Editing a helical minibinder against a Janibacter polyketide cyclase

The starting design was an 85-residue helical minibinder that lay across a patch of strands, loops and helix on its target, a polyketide cyclase from Janibacter. All structures and changes in binding described here were computed, not measured.

Target sequence: MSEPTTETITLDVDAPAHRVFALLTDPAQHPSVDGSRMVRERLDGERLTQVGQVFSMQMRRRLPGRDAEDYVMDNHVVALVPDRVVAWRPGPQGGRPIGWEWRYELDPIDEHRTRVRQTFDWTDVPEHVVRDLGISMPALPAQVREESLRRLAAAVTQ

Starting binder sequence: SILKALRNLIEFVEKSLKEGKVEFAYRYVAVSVAINAVDGGPEYRRLAEILSEMLEQPITPESLSEVLSQLKKAYQRISEALEKR

Predicted complex (target, then binder):
Amino acid sequence: MSEPTTETITLDVDAPAHRVFALLTDPAQHPSVDGSRMVRERLDGERLTQVGQVFSMQMRRRLPGRDAEDYVMDNHVVALVPDRVVAWRPGPQGGRPIGWEWRYELDPIDEHRTRVRQTFDWTDVPEHVVRDLGISMPALPAQVREESLRRLAAAVTQ
Amino acid sequence: SILKALRNLIEFVEKSLKEGKVEFAYRYVAVSVAINAVDGGPEYRRLAEILSEMLEQPITPESLSEVLSQLKKAYQRISEALEKR
Repeated sequence: MSEPTTETITLDVDAPAHRVFALLTDPAQHPSVDGSRMVRERLDGERLTQVGQVFSMQMRRRLPGRDAEDYVMDNHVVALVPDRVVAWRPGPQGGRPIGWEWRYELDPIDEHRTRVRQTFDWTDVPEHVVRDLGISMPALPAQVREESLRRLAAAVTQ
Repeated sequence: SILKALRNLIEFVEKSLKEGKVEFAYRYVAVSVAINAVDGGPEYRRLAEILSEMLEQPITPESLSEVLSQLKKAYQRISEALEKR
């Protein structure tokens, strides 16, 4: 019996796919829809238009009983299909991706509605990295990721 | 670049020491260097080995200061190696 290395959540939103895609490819809007509240501010990176772009986010993490920890994360775009797919792999500032991936897939239901699938994939994360960072996978609970999708839906709904 | 990544780590550690945020900074730096060692060249790989061994020791402000020293040494060595090319 193998352990999962991906988790996918889905939400149907009352917006056309291009509007959802426009938000997901605008890093400046990411903090406002982040259900974890860890993504604080876009530090660098313009609208995403191609694979290989990097955008940088000010992050804040607070574990129970600990002081808040501020750090920067660079997100490397690894997939971008207009109005259908965008994915990125976070990594330390100025470095390579750690190995996990956020992926968004948009399936139009019709001209006014879109099925949004968010996949968190940690297949390529070395086990020692997980141990040394002191985290478990998936890094965010499903409830937090679902809150992000609800916030995304609210932001793109007309 | 490797040198930009090292400079960013040096600045991060300096800030973390000033703020007293030692444990996360230590782990973040060690992981960052290990990830980048894949194509970082011999001096960067040496740094990764040093930090990996140091991670097995207690994490203290003193050990984070030693991490900072190692980052600066690696920066200097890599800079000098690039100037010889």

The binder's second helix supplied most of the contacts. At one end, its Glu23 formed a salt bridge with target Arg66, while Phe24 and Tyr28 sat against target Tyr71. In the middle, binder Arg27 hydrogen-bonded to the backbone of target Asp132, Val31 met target Val129 and Leu133, and Ser32 touched target Pro92. At the far end, binder Ile35, Asn36 and Asp39 gathered around target Arg96.

From the first helix, binder Ala5, Asn8 and Phe12 rested on target Gly94, Gln93 and Tyr71, respectively. Lys21, in a binder loop, hydrogen-bonded to the backbone of target Ala68, and Leu55 in the third helix touched target Asp132. Each candidate was made from the best design so far, called the template.

1. Following I35S, the binder was predicted to bind the target more weakly. Ile35, on the second helix, had packed against target Arg96 and Ile98, and with serine there the complex could not be modelled with confidence. Serine is small and polar, so it probably left the nonpolar parts of those side chains uncovered. The starting design remained the template.

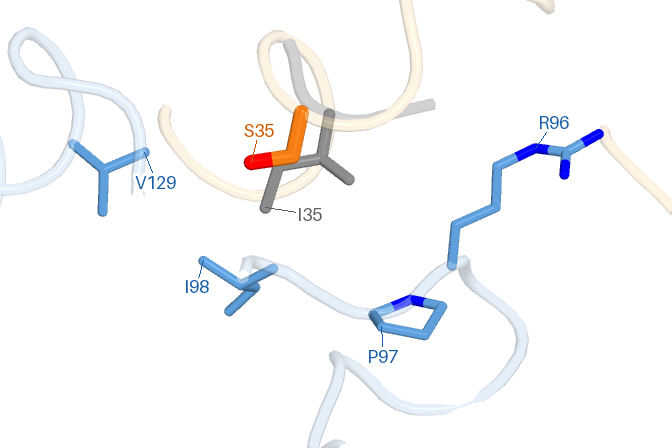
I35S beside target Arg96, Pro97, Ile98 and Val129, with the old side chain in gray, the new one in orange and target residues in blue. In every panel, a dashed line is a polar contact in that particular model; the text follows the consensus of the predictions, so the two can differ.

2. Had the binder taken on S52R, the expected result would have been essentially no change in binding. Ser52, on the third helix, had no lasting contact with the target. The arginine came near target Arg131, another positive charge, with no evident net cost or benefit, and the template stayed as it was.

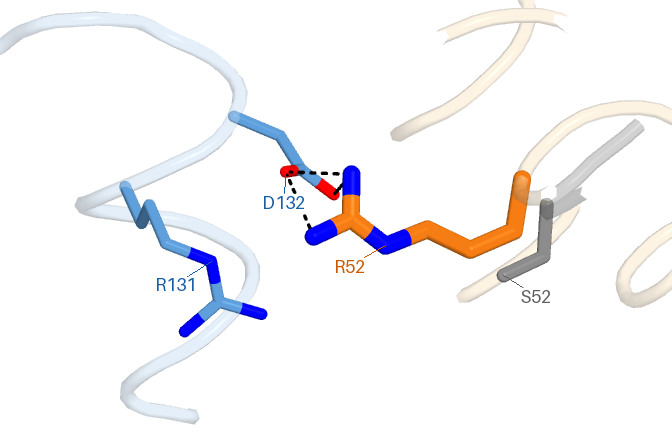
S52R with target Arg131 and Asp132.

3. For the E56K candidate, the predicted affinity held about steady. Neither glutamate nor lysine at this third-helix position made a stable contact with the target, which may be why even a charge reversal mattered so little. The edit was not kept.

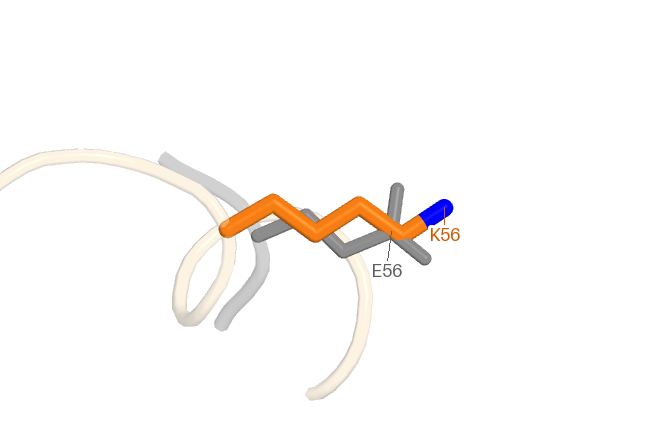
E56K, with no target residue near enough to be drawn.

4. In the modelled complex, the Y28I candidate bound less favorably than the template. Tyr28, in the second helix, had packed against target Tyr71 and Pro92 and hydrogen-bonded to the backbone of target Val72 and Gln93. The isoleucine version had no dependable placement. A shorter, branched side chain plausibly could not cover the same surface as the flat ring, and the edit was dropped.

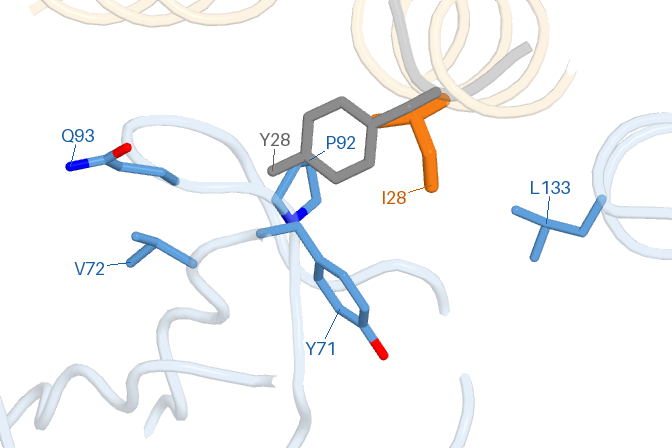
Y28I among target Tyr71, Val72, Pro92, Gln93 and Leu133.

5. After D39N, the binder was computed to hold the target more weakly. Asp39 had formed a salt bridge with target Arg96 from the far end of the second helix. The candidate's position on the target was uncertain, but asparagine is nearly the same size as aspartate and lacks its charge, so the lost attraction was the likely cause. Asp39 stayed.

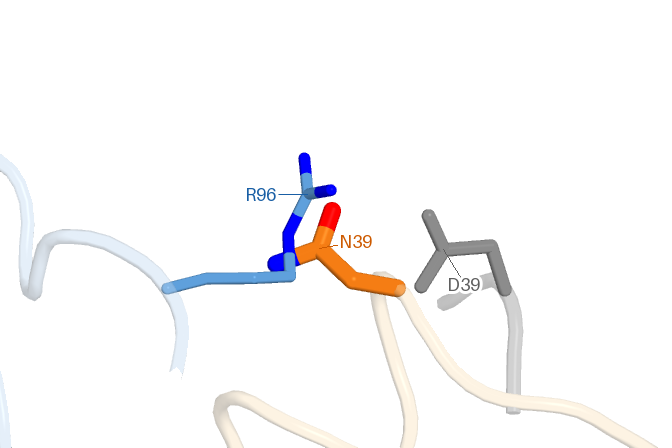
D39N and target Arg96, with the candidate laid onto the template's pose.

6. Had the binder adopted F24K and L55H together, the predicted result would have been a loss of binding strength. Phe24 had lain against target Arg61, Glu69 and Tyr71, and Leu55 against target Asp132. No reliable arrangement emerged for the candidate. Both edits made a hydrophobic contact residue more polar, and lysine might also have been repelled by target Arg61, but their effects could not be separated. Neither was kept.

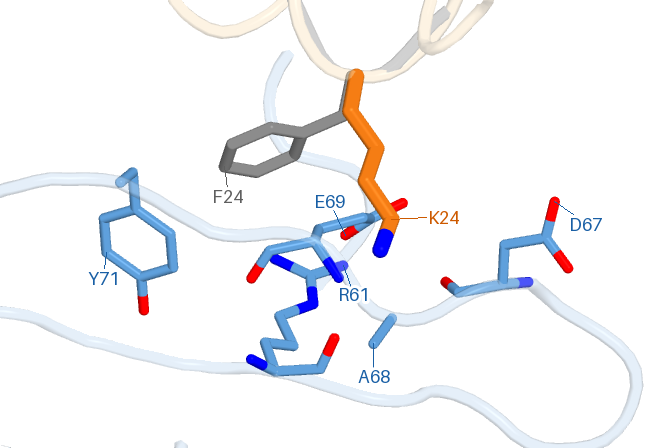
F24K with target Arg61, Asp67, Ala68, Glu69 and Tyr71, the candidate being superimposed on the template's pose.

7. For the F24V candidate, the computed affinity declined. Valine kept this second-helix position hydrophobic, yet the binder no longer settled into a trustworthy pose. The side chain was probably too short to span target Arg61, Glu69 and Tyr71 as the phenyl ring had. The template was unchanged.

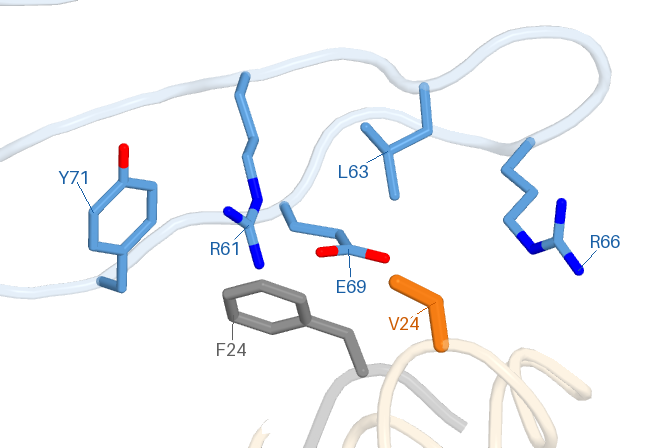
F24V near target Arg61, Leu63, Arg66, Glu69 and Tyr71.

8. In models of the complex, the candidate carrying N8T and E23L bound less favorably than the template. Asn8 had touched target Gln93, and Glu23 had paired with target Arg66. Where the new side chains sat was unclear. Leucine cannot form a salt bridge, and threonine's branching near the backbone is often awkward in a helix, so either edit or both could have been responsible. Both were discarded.

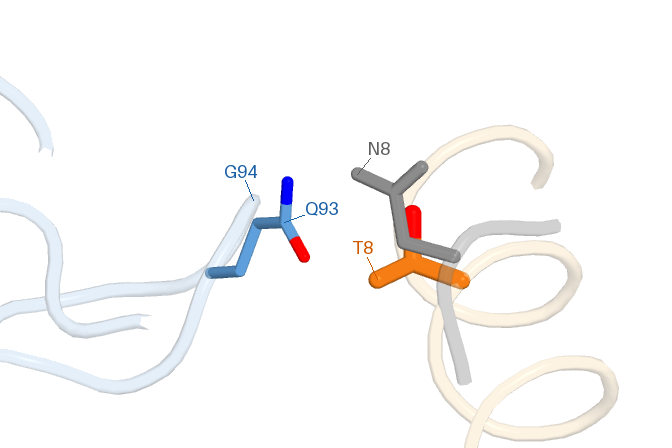
N8T next to target Gln93 and Gly94.

9. Following F24L, the binder was expected to bind more weakly. The ring's contacts with target Arg61, Glu69 and Tyr71 again gave way to an uncertain pose. Leucine is larger than valine and still fell short, which suggested that this site preferred a broad aromatic face, the kind that lies well against arginine and tyrosine. Phe24 was retained.

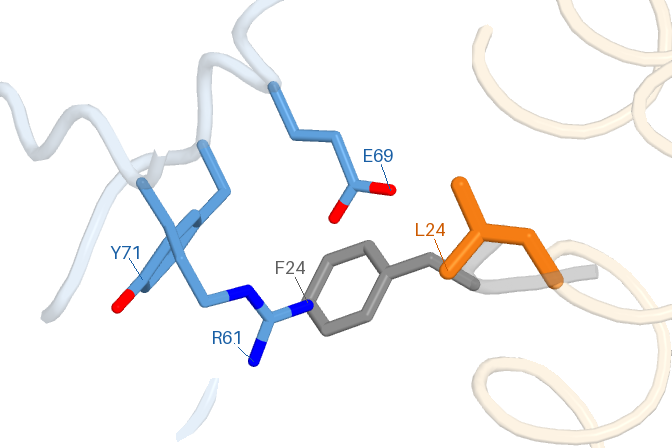
F24L with target Arg61, Glu69 and Tyr71.

10. When the binder took on V29A, the predicted result was an improvement in binding. Position 29 lay on the second helix, but neither valine nor alanine steadily touched the target. Elsewhere, binder Val38 gained a contact with target Arg96, and binder Asn36 lost its contact with target Gly95. Alanine favors helices more than valine does and may have let this one settle differently, though the contacts gave no direct explanation. This candidate became the template.

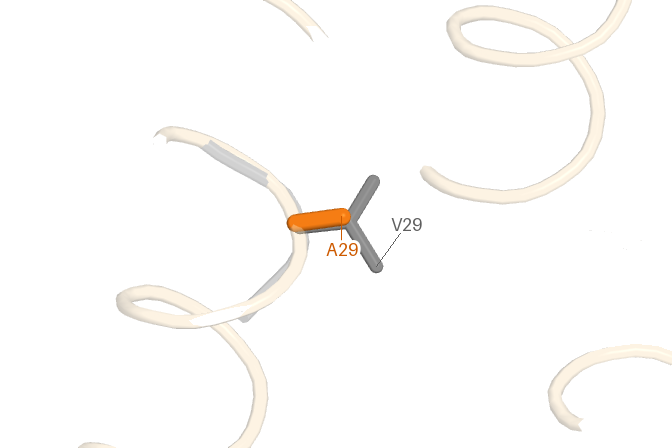
V29A, with no target residue within drawing range.

11. For the I35D candidate, the modelled affinity declined sharply. Isoleucine's packing against target Arg96 and Ile98 was replaced by a complex with no well-defined arrangement. An acid near an arginine can look attractive, but aspartate offers little nonpolar surface, and shielding its charge from water beside target Ile98 was probably costly. The edit was dropped.

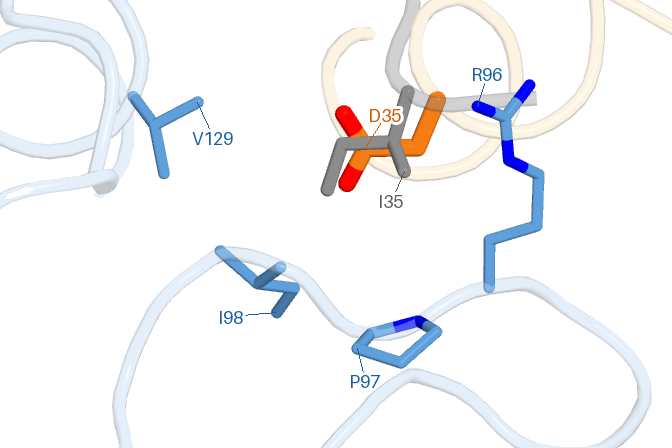
I35D beside target Arg96, Pro97, Ile98 and Val129.

12. In the computed complex, the candidate with I35T and S52R bound more favorably than the template. Thr35 packed against target Arg96 and Ile98 as isoleucine had, Arg52 made no stable contact, and binder Val31 lost a contact it had made in the template with target Asp132. Threonine keeps isoleucine's branched beta carbon and adds a hydroxyl, which may suit a partly polar site. S52R alone had been neutral, hinting that I35T mattered more, but that was on an earlier template and I35T was never tried alone. Both edits were carried forward.

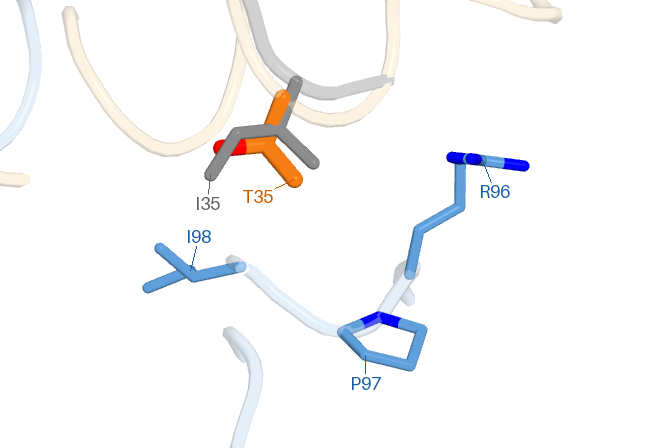
I35T with target Arg96, Pro97 and Ile98.

13. After N36D, the binder was predicted to bind the target more weakly. Like asparagine, aspartate at this second-helix position hydrogen-bonded to the backbone of target Arg96, and it also touched target Gly95, so the contacts did not explain the loss. One possibility was that a charge cost more to bury against the loop than a neutral amide did. Asn36 stayed.

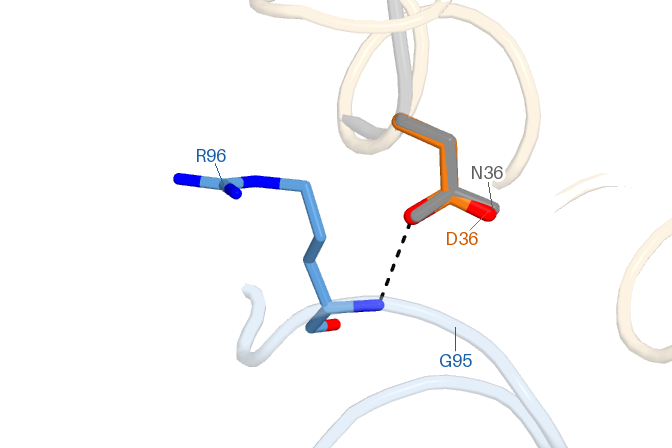
N36D alongside target Gly95 and Arg96.

14. Once the binder took on Y26L, the computed result was better binding. Neither residue at this second-helix position had a persistent contact with the target, leaving the gain unexplained at the interface. Leucine may have helped the helix form or improved the binder's own packing. The edit joined the template.

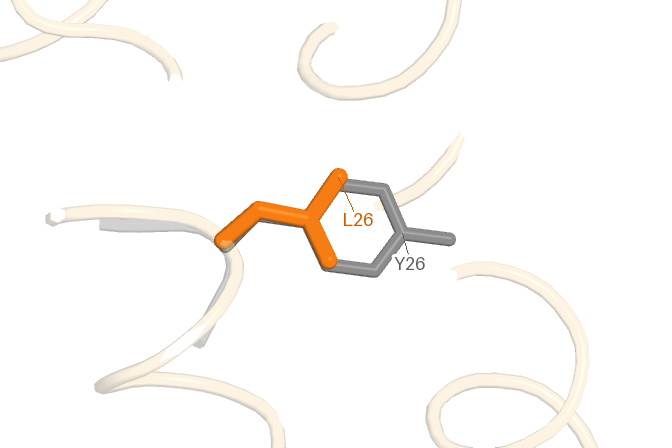
Y26L, with no target residue close enough to show.

15. For the V31H candidate, the predicted affinity fell steeply. Val31, midway along the second helix, had nestled against Val129 and Leu133 on the target's helix. With histidine, the binder could not be placed reliably. A larger, polar ring probably fitted that hydrophobic patch in neither size nor chemistry, and the template kept valine.

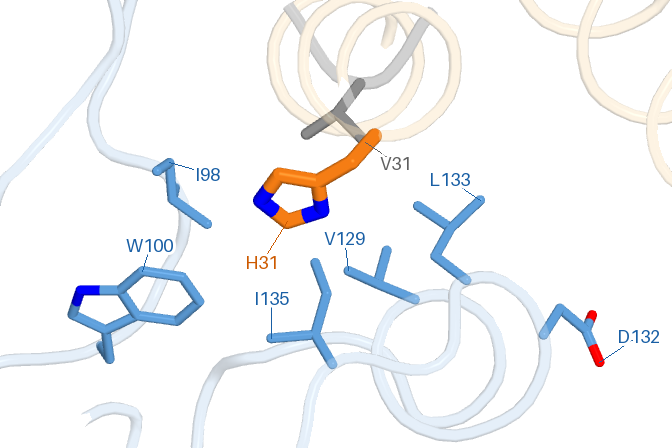
V31H among target Ile98, Trp100, Val129, Asp132, Leu133 and Ile135.

16. In the modelled complex, the T35A candidate bound far less favorably than the template. Thr35 had packed against target Arg96 and Ile98, whereas alanine only grazed them. Alanine's preference for helices apparently could not make up for the missing bulk, and the edit was set aside.

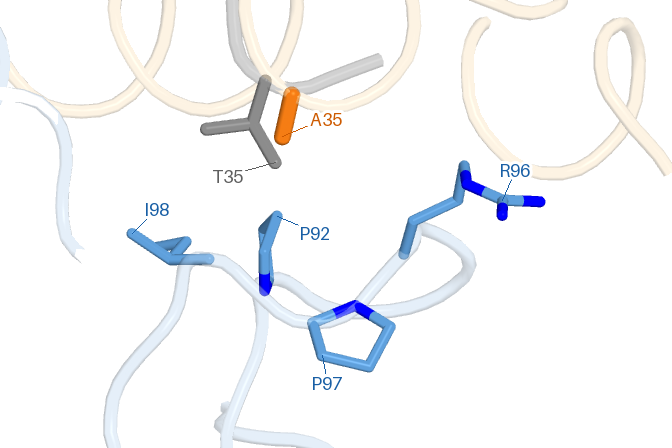
T35A near target Pro92, Arg96, Pro97 and Ile98.

17. Following Y28F, the binder was predicted to bind the target much more strongly. In the template, Tyr28 had packed against target Tyr71 and Pro92 and hydrogen-bonded to the backbone of target Val72. Phe28 gave up that bond, stayed on Tyr71 and met target Met73 in place of Pro92, while binder Asn8 gained a hydrogen bond to the backbone of target Gln93. Without its hydroxyl, the ring may have been free to find a more hydrophobic seat. Alongside Y28I, this suggested that the ring was the valuable part of the tyrosine. The candidate became the template.

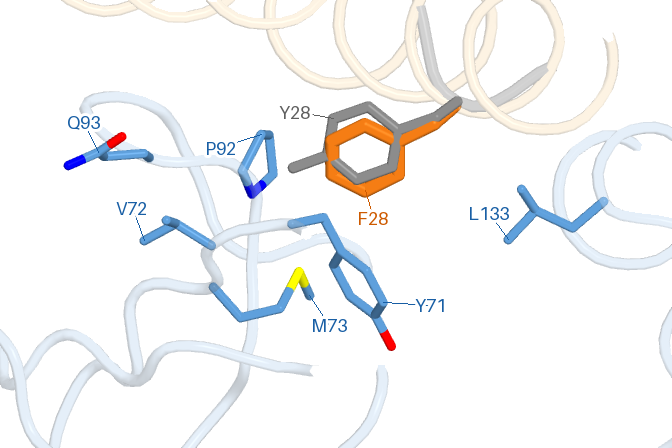
Y28F with target Tyr71, Val72, Met73, Pro92, Gln93 and Leu133.

18. Had the binder taken on T35S, the expected result would have been a large loss of binding. Serine only brushed target Pro92, Arg96 and Ile98, where threonine had packed against the latter two. Binder Val38 also lost its contact with target Arg96, and binder Ser1 its backbone hydrogen bond to target Gly94. Serine retains the hydroxyl, so threonine's methyl group seemed to be what seated this part of the helix. The edit was not kept.

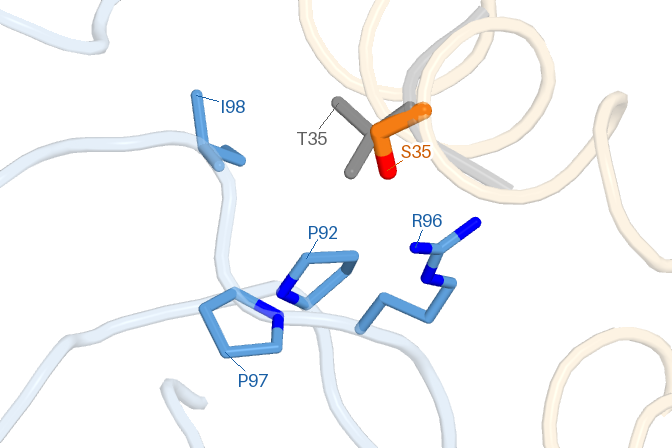
T35S beside target Pro92, Arg96, Pro97 and Ile98.

The best design overall was candidate 17, carrying Y26L, Y28F, V29A, I35T and S52R. It was predicted to bind far better than the starting design, and its interface was modelled with confidence.

Final binder sequence: SILKALRNLIEFVEKSLKEGKVEFALRFAAVSVATNAVDGGPEYRRLAEILREMLEQPITPESLSEVLSQLKKAYQRISEALEKR

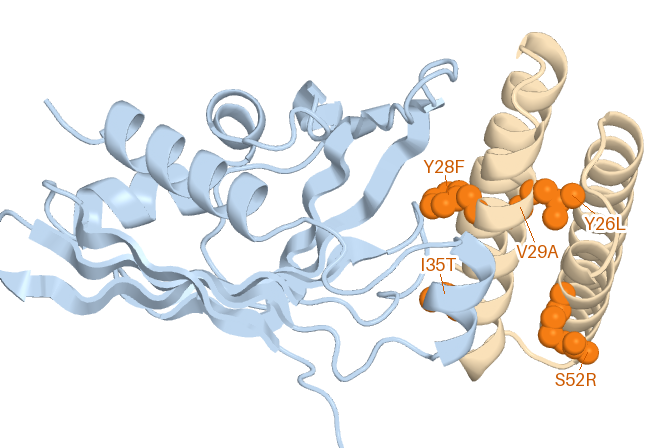
The whole final complex, with the target in pale blue, the binder in pale orange and the side chains that differ from the start as orange spheres.

For this target, the predictions favored an interface carried by the binder's second helix. They preferred phenylalanine at binder positions 24 and 28, around target Tyr71, and a compact hydrophobic residue at 31, against target Val129 and Leu133. Near target Arg96, they favored a neutral, beta-branched side chain at binder position 35 (threonine in the best design), a neutral amide at 36 and a negative charge at 39. Away from direct contact, binder Leu26 and Ala29 helped, while single charge edits at 52 and 56 made little difference.

The predictions argued against replacing either aromatic ring with an aliphatic side chain, putting a bulky polar residue at 31, shrinking 35 to alanine or serine, placing an acid at 35 or 36, and neutralizing 39. They also leaned toward keeping binder Asn8, Glu23 and Leu55, though less firmly, since each was changed only alongside another edit.